This site on a DUF3299 domain-containing protein from a Saprospiraceae bacterium poses a mixed chemical problem: a binder must cover exposed hydrophobic side chains while accommodating nearby carboxylates and polar loop backbone. The binder here is a 124-residue nanobody. All structures and binding outcomes are computed predictions, and none comes from an assay.

Target sequence: MKIINNKFRYAVLALILFQVCSLKAQGDWELLSKVSFKKMMDENMGFEVDFPLFSKDLQSRENTLVELRGFIIPTDGYKNQQEFVFSQFPYKNCFFCGGAGPETVIEVHTLKPILYTSEKITLRGKLKLNRSDLNRLMFQLSNAEKIDP

Starting nanobody: DVQLVESGGGLVQPGGSLRLSCAASGFNFEYKIMGWFRQAPGKEREFIGAITSGGGNTYYAVSEKGRFTISRDNSKNTLYLQMNSLRPEDTAVYYCAALKFSIYPGYPESYDYWGQGTLVTVSS

Predicted structure:
């Protein structure tokens, strides 16, 4: 009885591990997409602002580890190898080109310098949500590190 | 050394047109969202509009929509502002700027590089 149950447990654990690996390989961009926007007029400045409203699912993941598979966007020539923008989509389809929404980019702060590459990479770090700082993206990935496949 | 240098300002009559240029150097212009601002005497710096790095999307202040057109030429590292149907209240110093890490292109605080400005005077 117990020996048979242990073999079944190993098969179930292998299925669970496969599902977790598949989810991580696709990245947590779906989690970050759980944001909505409220249009508000800034009367003093004379333009509309899309104010982010973070879902409860997204807020519950603040300060937890996430993994993202995406592209480095070298906005300042990649002079700071520890602070850069990371995008779900390649440059020509990314937020900065007008091809995707602001939920598809994240500001990355790394533990160690990461060499520039134009290839798709995986980063893991602690998720931060920015509610009020106009000089920051909505999302930050702190203590980030590159994960080799 | 980052530089943004506006040019093309000057005196123009009401109803006239003017095209401003902003020459950029010292950074990867093609990866930056770029904005235009202006400041009239005694007033705060005012957002005109911004353009995505690929030039696919533009964002304008509500009051300026329809008269002003932002464009860019990434092969020349140059940002443009076409101003039509100019009015005396358009008299101001015009600034180009490069966006930092922000989704809020209308706020001056969102920009890390600024040009020196070019004066546009609209009068008879």
């Amino acid at each position: 009885m117990k020996i048979i149950n242990n073999k079944f447990r190993y098969a179930v654990l292998a299925l669970i591990l496969f599902q977790v690996c598949s989810l991580k390989a696709q990245g947590d961009w779906e989690l970050l997409s759980k944001v909505s926007f409220k249009k508000m007029m800034d009367e003093n400045m004379g333009f509309e602002v899309d104010f982010p409203l973070f879902s409860k699912d997204l807020q519950s993941r603040e300060n937890t580890l996430v993994e993202l598979r995406g592209f480095i966007i070298p906005t300042d020539g990649y002079k700071n190898q520890q602070e850069f923008v990371f995008s779900q989509f390649p440059y020509k389809n990314c937020f900065f080109c007008g091809g995707a929404g602001p939920e598809t980019v994240i500001e990355v702060h790394t533990l160690k310098p990461i060499l520039y590459t134009s290839e798709k990479i995986t980063l893991r770090g602690k998720l931060k949500l920015n509610r009020s700082d106009l000089n920051r993206l909505m999302f930050q990935l702190s203590n980030a590190e590159k994960i080799d496949p | 050394d980052v530089q943004l240098v506006e040019s093309g300002g000057g005196l123009v009559q009401p109803g006239g047109s003017l095209r401003l240029s902003c020459a950029a150097s010292g950074f990867n212009f093609e990866y930056k969202i770029m904005g235009w601002f202006r400041q009239a005497p005694g007033k705060e710096r005012e957002f005109i509009g911004a353009i995505t790095s690929g030039g696919g999307n533009t964002y304008y202040a509500v009051s300026e929509k329809g008269r002003f057109t932002i464009s860019r030429d990434n092969s020349k590292n140059t940002l443009y502002l076409q101003m039509n149907s100019l009015r005396p209240e358009d008299t101001a110093v015009y600034y180009c700027a490069a966006l930092k890490f922000s989704i809020y292109p209308g706020y001056p605080e969102s920009y890390d590089y600024w040009g020196q400005g070019t004066l546009v005077t609209v009068s008879s």

Numbering is sequential along each chain, without an antibody scheme. Initially, binder CDR1 lies against target residues 74–76 and Tyr91, and CDR2 against target residues 96–98. CDR3 spans several target strands and the target loop from Leu134 to Met138. Each step modifies the parent, meaning the best design so far.

## Step 1: E30I and G55R

Modelling E30I with G55R suggests better binding, and both are carried forward. In CDR1, Ile30 keeps the backbone hydrogen bond that Glu30 makes to target Tyr91. In CDR2, where glycine has no steady contact, Arg55 hydrogen-bonds to target Asn93, pairs backbones with target Cys97 and rests against target Cys97 and Gly99. This step alone cannot apportion the gain.

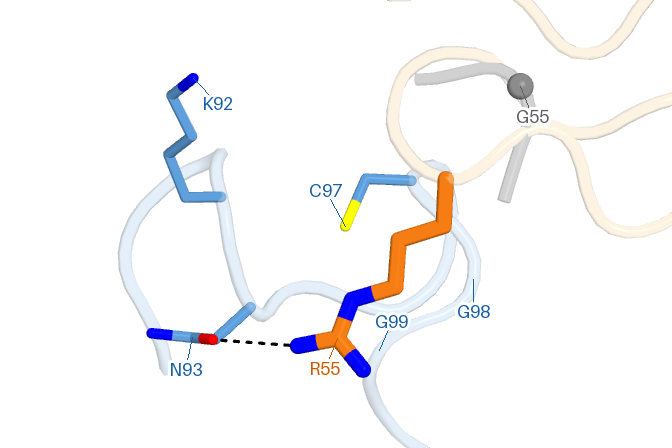
G55R near target Asn93, Cys97 and Gly99, with the old residue gray, the new one orange and target residues blue. Only one of the repeated predictions is pictured each time, with dashes for its possible hydrogen bonds; the description keeps to bonds found in a majority of the models.

## Step 2: Y107W

The Y107W mutant is predicted to be affinity-reducing. Tyr107 in CDR3 hydrogen-bonds to target Asp42 and nestles among target Met45, Phe47, Val49 and Leu134. Tryptophan keeps all of these except Phe47, while binder Phe101 loses its backbone bond to target Arg136. The larger ring may unsettle the loop.

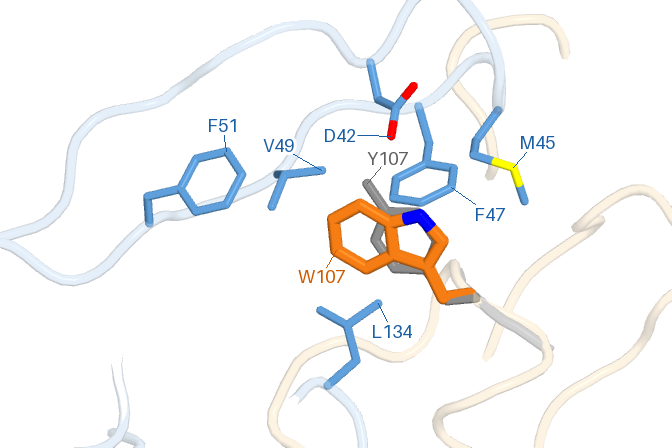
Y107W among target Asp42, Met45, Phe47, Val49 and Leu134.

## Step 3: P108M

Following P108M, the modelled complex shows essentially unchanged binding, and the parent stands. Pro108 in CDR3 only grazes target Met45, and methionine finds no lasting partner, consistent with a peripheral position.

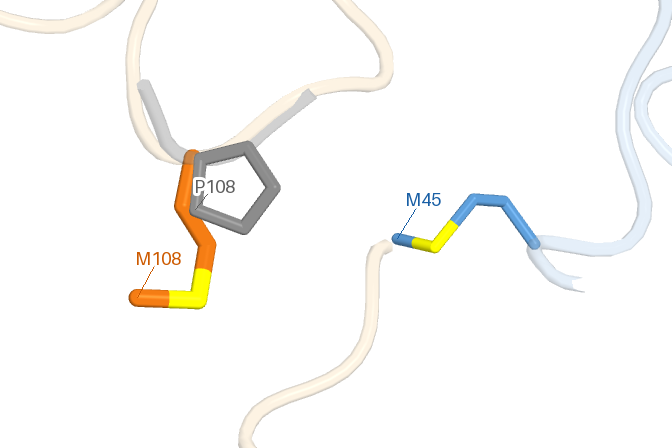
P108M beside target Met45.

## Step 4: Y31M and G106L

The binder is altered by Y31M and G106L, and its predicted grip loosens greatly. In CDR1, Met31 retains the tyrosine's contacts with target Pro74, Thr75 and Tyr91 but misses Ile73. In CDR3, Leu106 presses on target Phe47, which loses contact with the binder's own framework Phe47. The missing ring, the added bulk or both could be responsible.

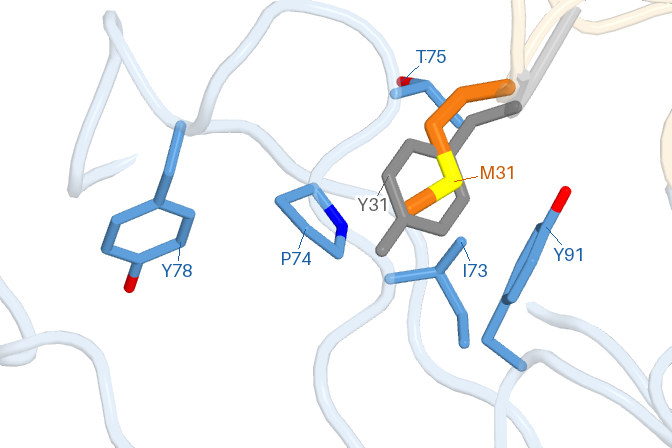
Y31M with target Ile73, Pro74, Thr75 and Tyr91.

## Step 5: I103Y

I103Y, when placed in the parent, shifts computed binding unfavorably. Ile103 in CDR3 fits against target Phe95, Pro102 and Met138. Tyrosine also reaches target Val105 and Leu137 and bonds to the target Pro102 backbone, but binder Thr52, Tyr59 and Phe101 each lose a hydrogen bond. Accommodating the ring probably costs more than it returns.

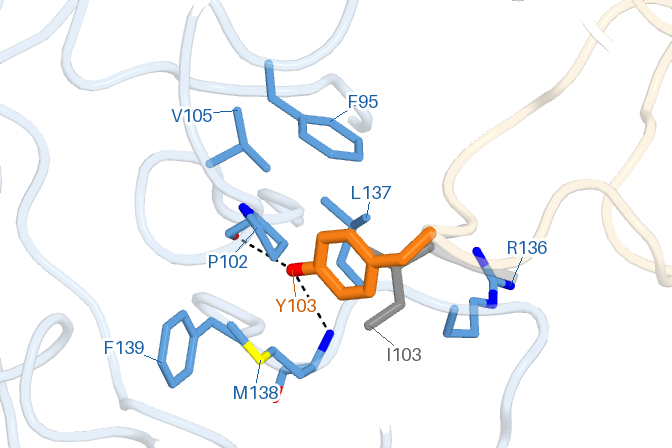
I103Y among target Phe95, Pro102, Val105 and Met138.

## Step 6: R55K and E109S

R55K with E109S appears to leave predicted affinity lower. Binder Lys55 preserves the positive charge but none of the arginine's steady contacts. In CDR3, Ser109 gives up the glutamate's packing against target Leu134 and its backbone bond to target Asn135. Either loss could matter.

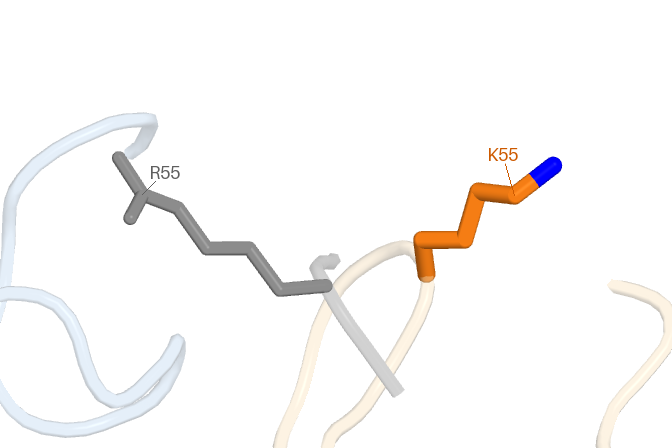
R55K, with the old binder laid onto the new pose and no target residue close enough to draw.

## Step 7: R55G

Modelling R55G suggests poorer binding. The reversion removes this position's contacts with target Asn93, Cys97 and Gly99, and binder Asn28 releases target Thr75. Because binder Ile30 remains, the comparison isolates a benefit from Arg55, while the value of E30I stays unresolved.

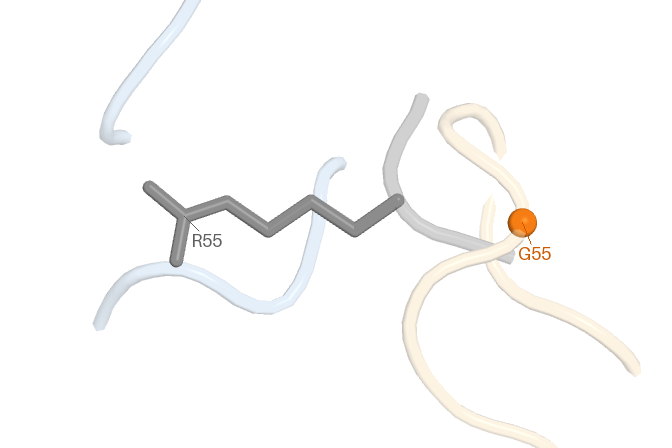
R55G, with the old binder overlaid on the new pose and no target residue within drawing range.

## Step 8: K100R

The K100R mutant is predicted to be affinity-enhancing and becomes the parent. Lys100 in CDR3 merely brushes target Phe96 and Asn135, whereas arginine forms a salt bridge with target Glu83 and bonds to the target Asn135 backbone. The reach and multiple donors of the guanidinium group plausibly outweigh repulsion from nearby target Arg136.

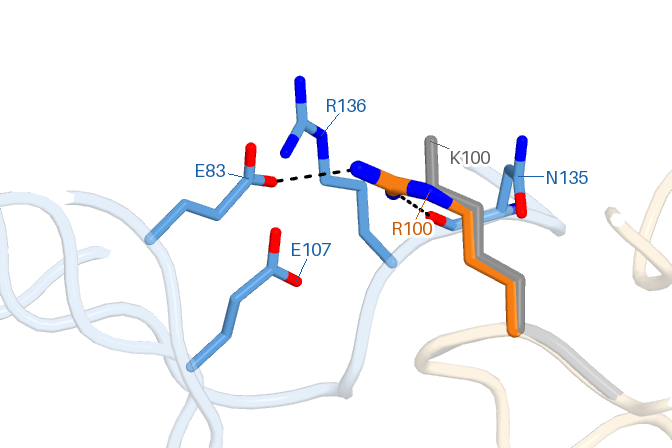
K100R with target Glu83, Glu107, Asn135 and Arg136.

## Step 9: I33L

Following I33L, the modelled complex shows impaired binding. Ile33 in CDR1 leans on target Phe96, while leucine holds no steady contact. Since the two are isomers of similar hydrophobicity, the position of the branch probably determines the fit.

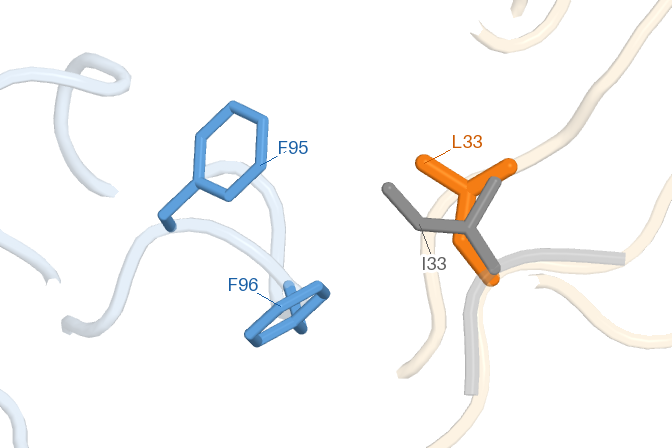
I33L beside target Phe95 and Phe96.

## Step 10: Y104K

The binder receives Y104K, and its predicted hold weakens sharply. Lysine still touches target Val49 and Leu134, the partners of this CDR3 tyrosine, so the local contacts alone do not explain the drop. A flexible, charged chain may be a poor substitute for a ring on this hydrophobic surface.

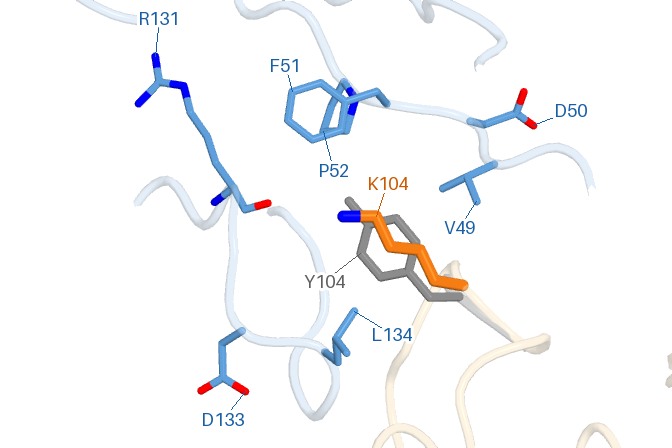
Y104K near target Val49, Phe51 and Leu134.

## Step 11: S110Y

Introducing S110Y into the parent shifts computed binding strongly for the worse. Ser110 in CDR3 hydrogen-bonds to the backbone of target Leu134. Tyrosine trades that bond for packing against target Leu134 and Asn135, and binder Arg100 loses its bond to the latter's backbone. A short hydroxyl side chain seems better suited here.

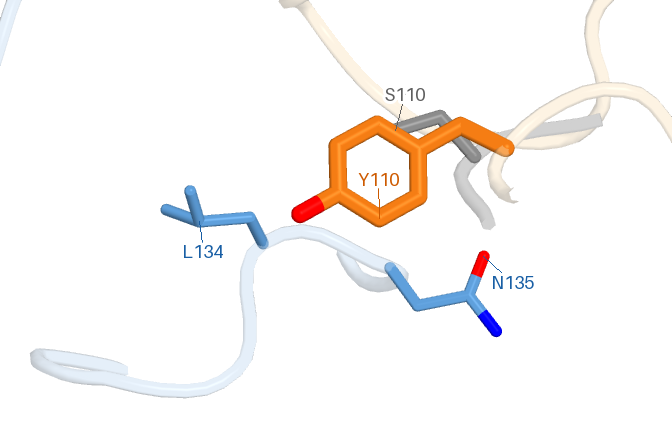
S110Y beside target Leu134 and Asn135.

## Step 12: F101R

It would seem that F101R leaves predicted affinity about where it was, so the parent keeps phenylalanine. Phe101 in CDR3 covers target Glu83, Phe84, Val85, Glu107 and Leu137. Arginine retains most of this packing and the backbone bonds to target Arg136 and Leu137, adding salt bridges to target Asp76, Glu83 and Glu107. Desolvation and the like charge of target Arg136 may cancel those gains.

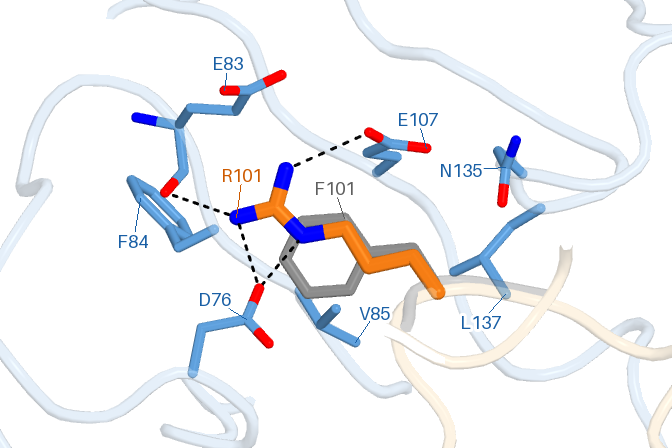
F101R among target Asp76, Glu83, Val85, Glu107 and Leu137.

## Step 13: R100Q

Evaluating R100Q points to poorer predicted binding. Binder Gln100 makes no persistent contact, forfeiting the salt bridge to target Glu83 and the bond to target Asn135. A shorter, neutral amide apparently cannot stand in for guanidinium.

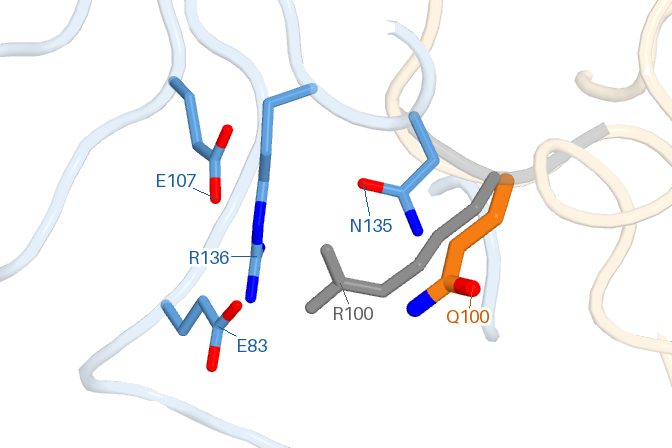
R100Q with target Glu83, Glu107, Asn135 and Arg136.

## Step 14: R100F and Y113W

The double mutant R100F, Y113W is predicted to be strongly affinity-reducing. The nanobody cannot be placed reliably on the target, so its new contacts are unknown. Phenylalanine cannot reproduce the salt bridge to target Glu83, and the parent's CDR3 Tyr113 only skims target Asp76, but neither mutation can be blamed separately.

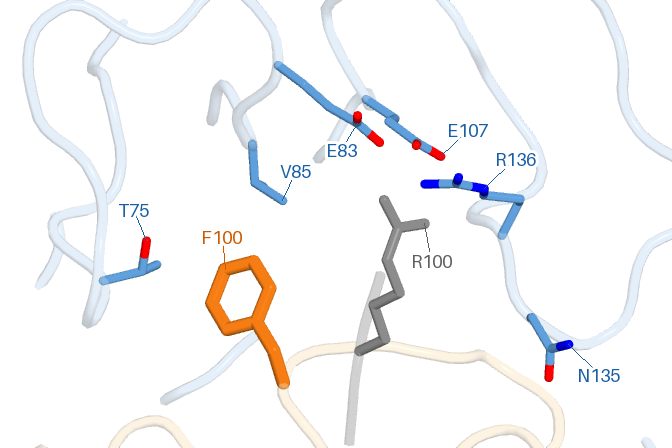
R100F with target Thr75, Glu83, Val85 and Asn135.

## Step 15: R100E

After R100E, the modelled complex shows severely impaired binding. Binder Glu100 abandons target Glu83 and hydrogen-bonds to target Thr75 and the backbone of target Asp76 and Gly77. This brings it close to the like charge of Asp76, and repulsion probably compounds the loss of the salt bridge.

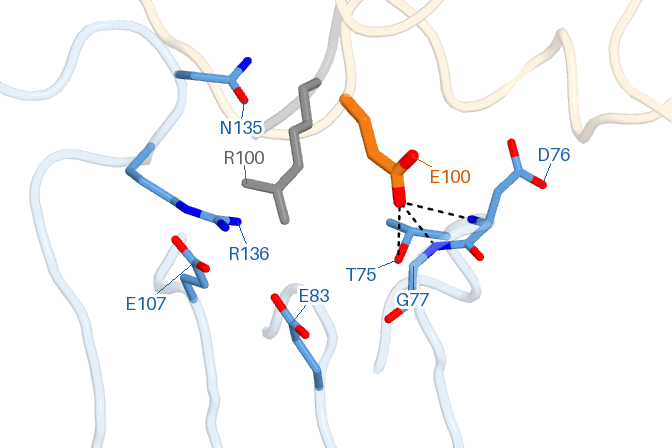
R100E near target Thr75, Asp76, Gly77 and Glu83.

## Step 16: S53G

The binder is altered by S53G, which tightens its predicted grip and is carried forward. Gly53 in CDR2 keeps the backbone pairing with target Phe96 but lacks serine's side-chain bond. Binder Asn28, Ile30 and Lys32 gain packing against target Tyr78, Tyr91 and Thr75, respectively, while binder Thr52 and Arg55 lose hydrogen bonds. Removing the side chain may let CDR1 settle closer.

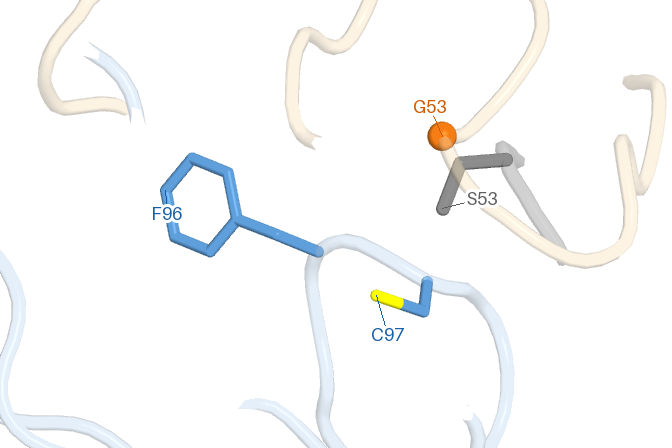
S53G beside target Phe96 and Cys97.

## Step 17: G53F

G53F, when placed in the parent, shifts computed binding very unfavorably. No dependable bound arrangement emerges. Since binder Gly53 lies backbone to backbone with target Phe96, there may simply be no room for a phenyl ring.

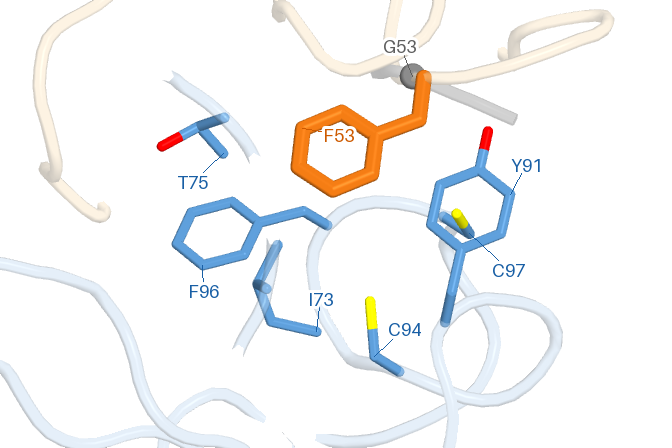
G53F with target Tyr91, Cys94, Phe96 and Cys97.

## Step 18: Y104I

Y104I appears to leave predicted affinity far lower. Binder Ile104 touches target Val49 but no longer reaches target Leu134, and binder Asn28 loses contacts with target Thr75 and Tyr78. Together with Y104K, this suggests a need for tyrosine's broad ring, with hydrophobicity alone being insufficient.

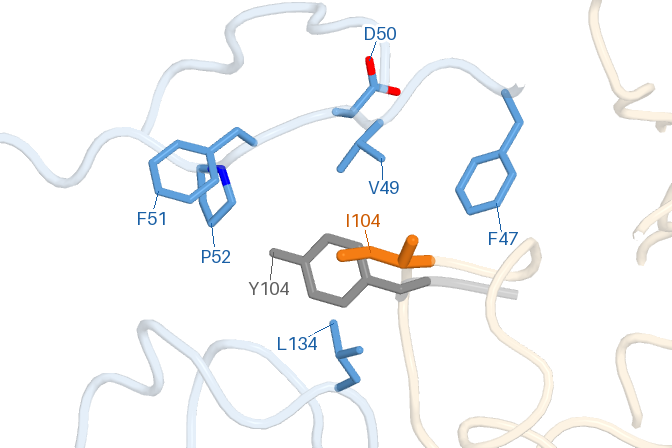
Y104I near target Phe47, Val49, Phe51 and Leu134.

## The resulting design

The best design carries E30I, S53G, G55R and K100R. It is predicted to bind far better than the starting nanobody, with a confidently modelled interface.

Final sequence: DVQLVESGGGLVQPGGSLRLSCAASGFNFIYKIMGWFRQAPGKEREFIGAITGGRGNTYYAVSEKGRFTISRDNSKNTLYLQMNSLRPEDTAVYYCAALRFSIYPGYPESYDYWGQGTLVTVSS

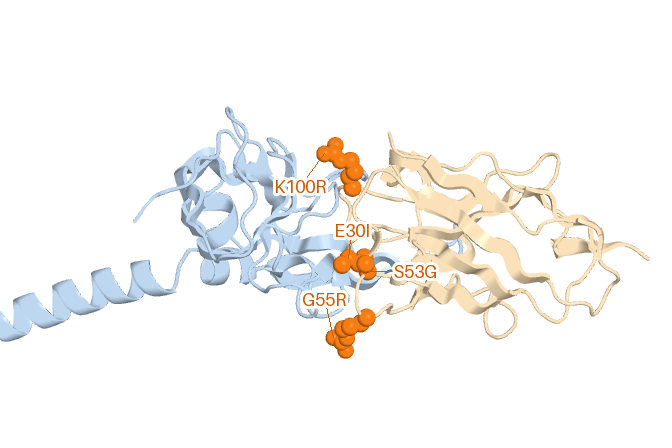
The whole final complex, with the target pale blue, the binder pale orange and side chains that differ from the start as orange spheres.

The predictions favor a CDR3 that covers the target's hydrophobic patches with closely fitted side chains: Ile103 against target Phe95, Pro102 and Met138, and Tyr104 and Tyr107 over target Val49 and Leu134. They favor arginine at binder position 100, which finally bridges target Asp76 and Glu83, and a small hydrogen-bonding serine at 110. Binder position 101 accepts phenylalanine or arginine, both of which supply packing and backbone pairing.

In the other binder loops, the models prefer Ile33 and Gly53 against target Phe96. Binder Arg55 outperforms glycine alongside Ser53, although it has no steady contact in the final complex. Binder Tyr31 is reasonably retained, though its replacement is examined only in a pair.

The predictions disfavor added bulk at binder positions 53, 103, 107 and 110, altered branching at 33, loss of the ring at 104, and a neutral or especially an acidic residue at 100.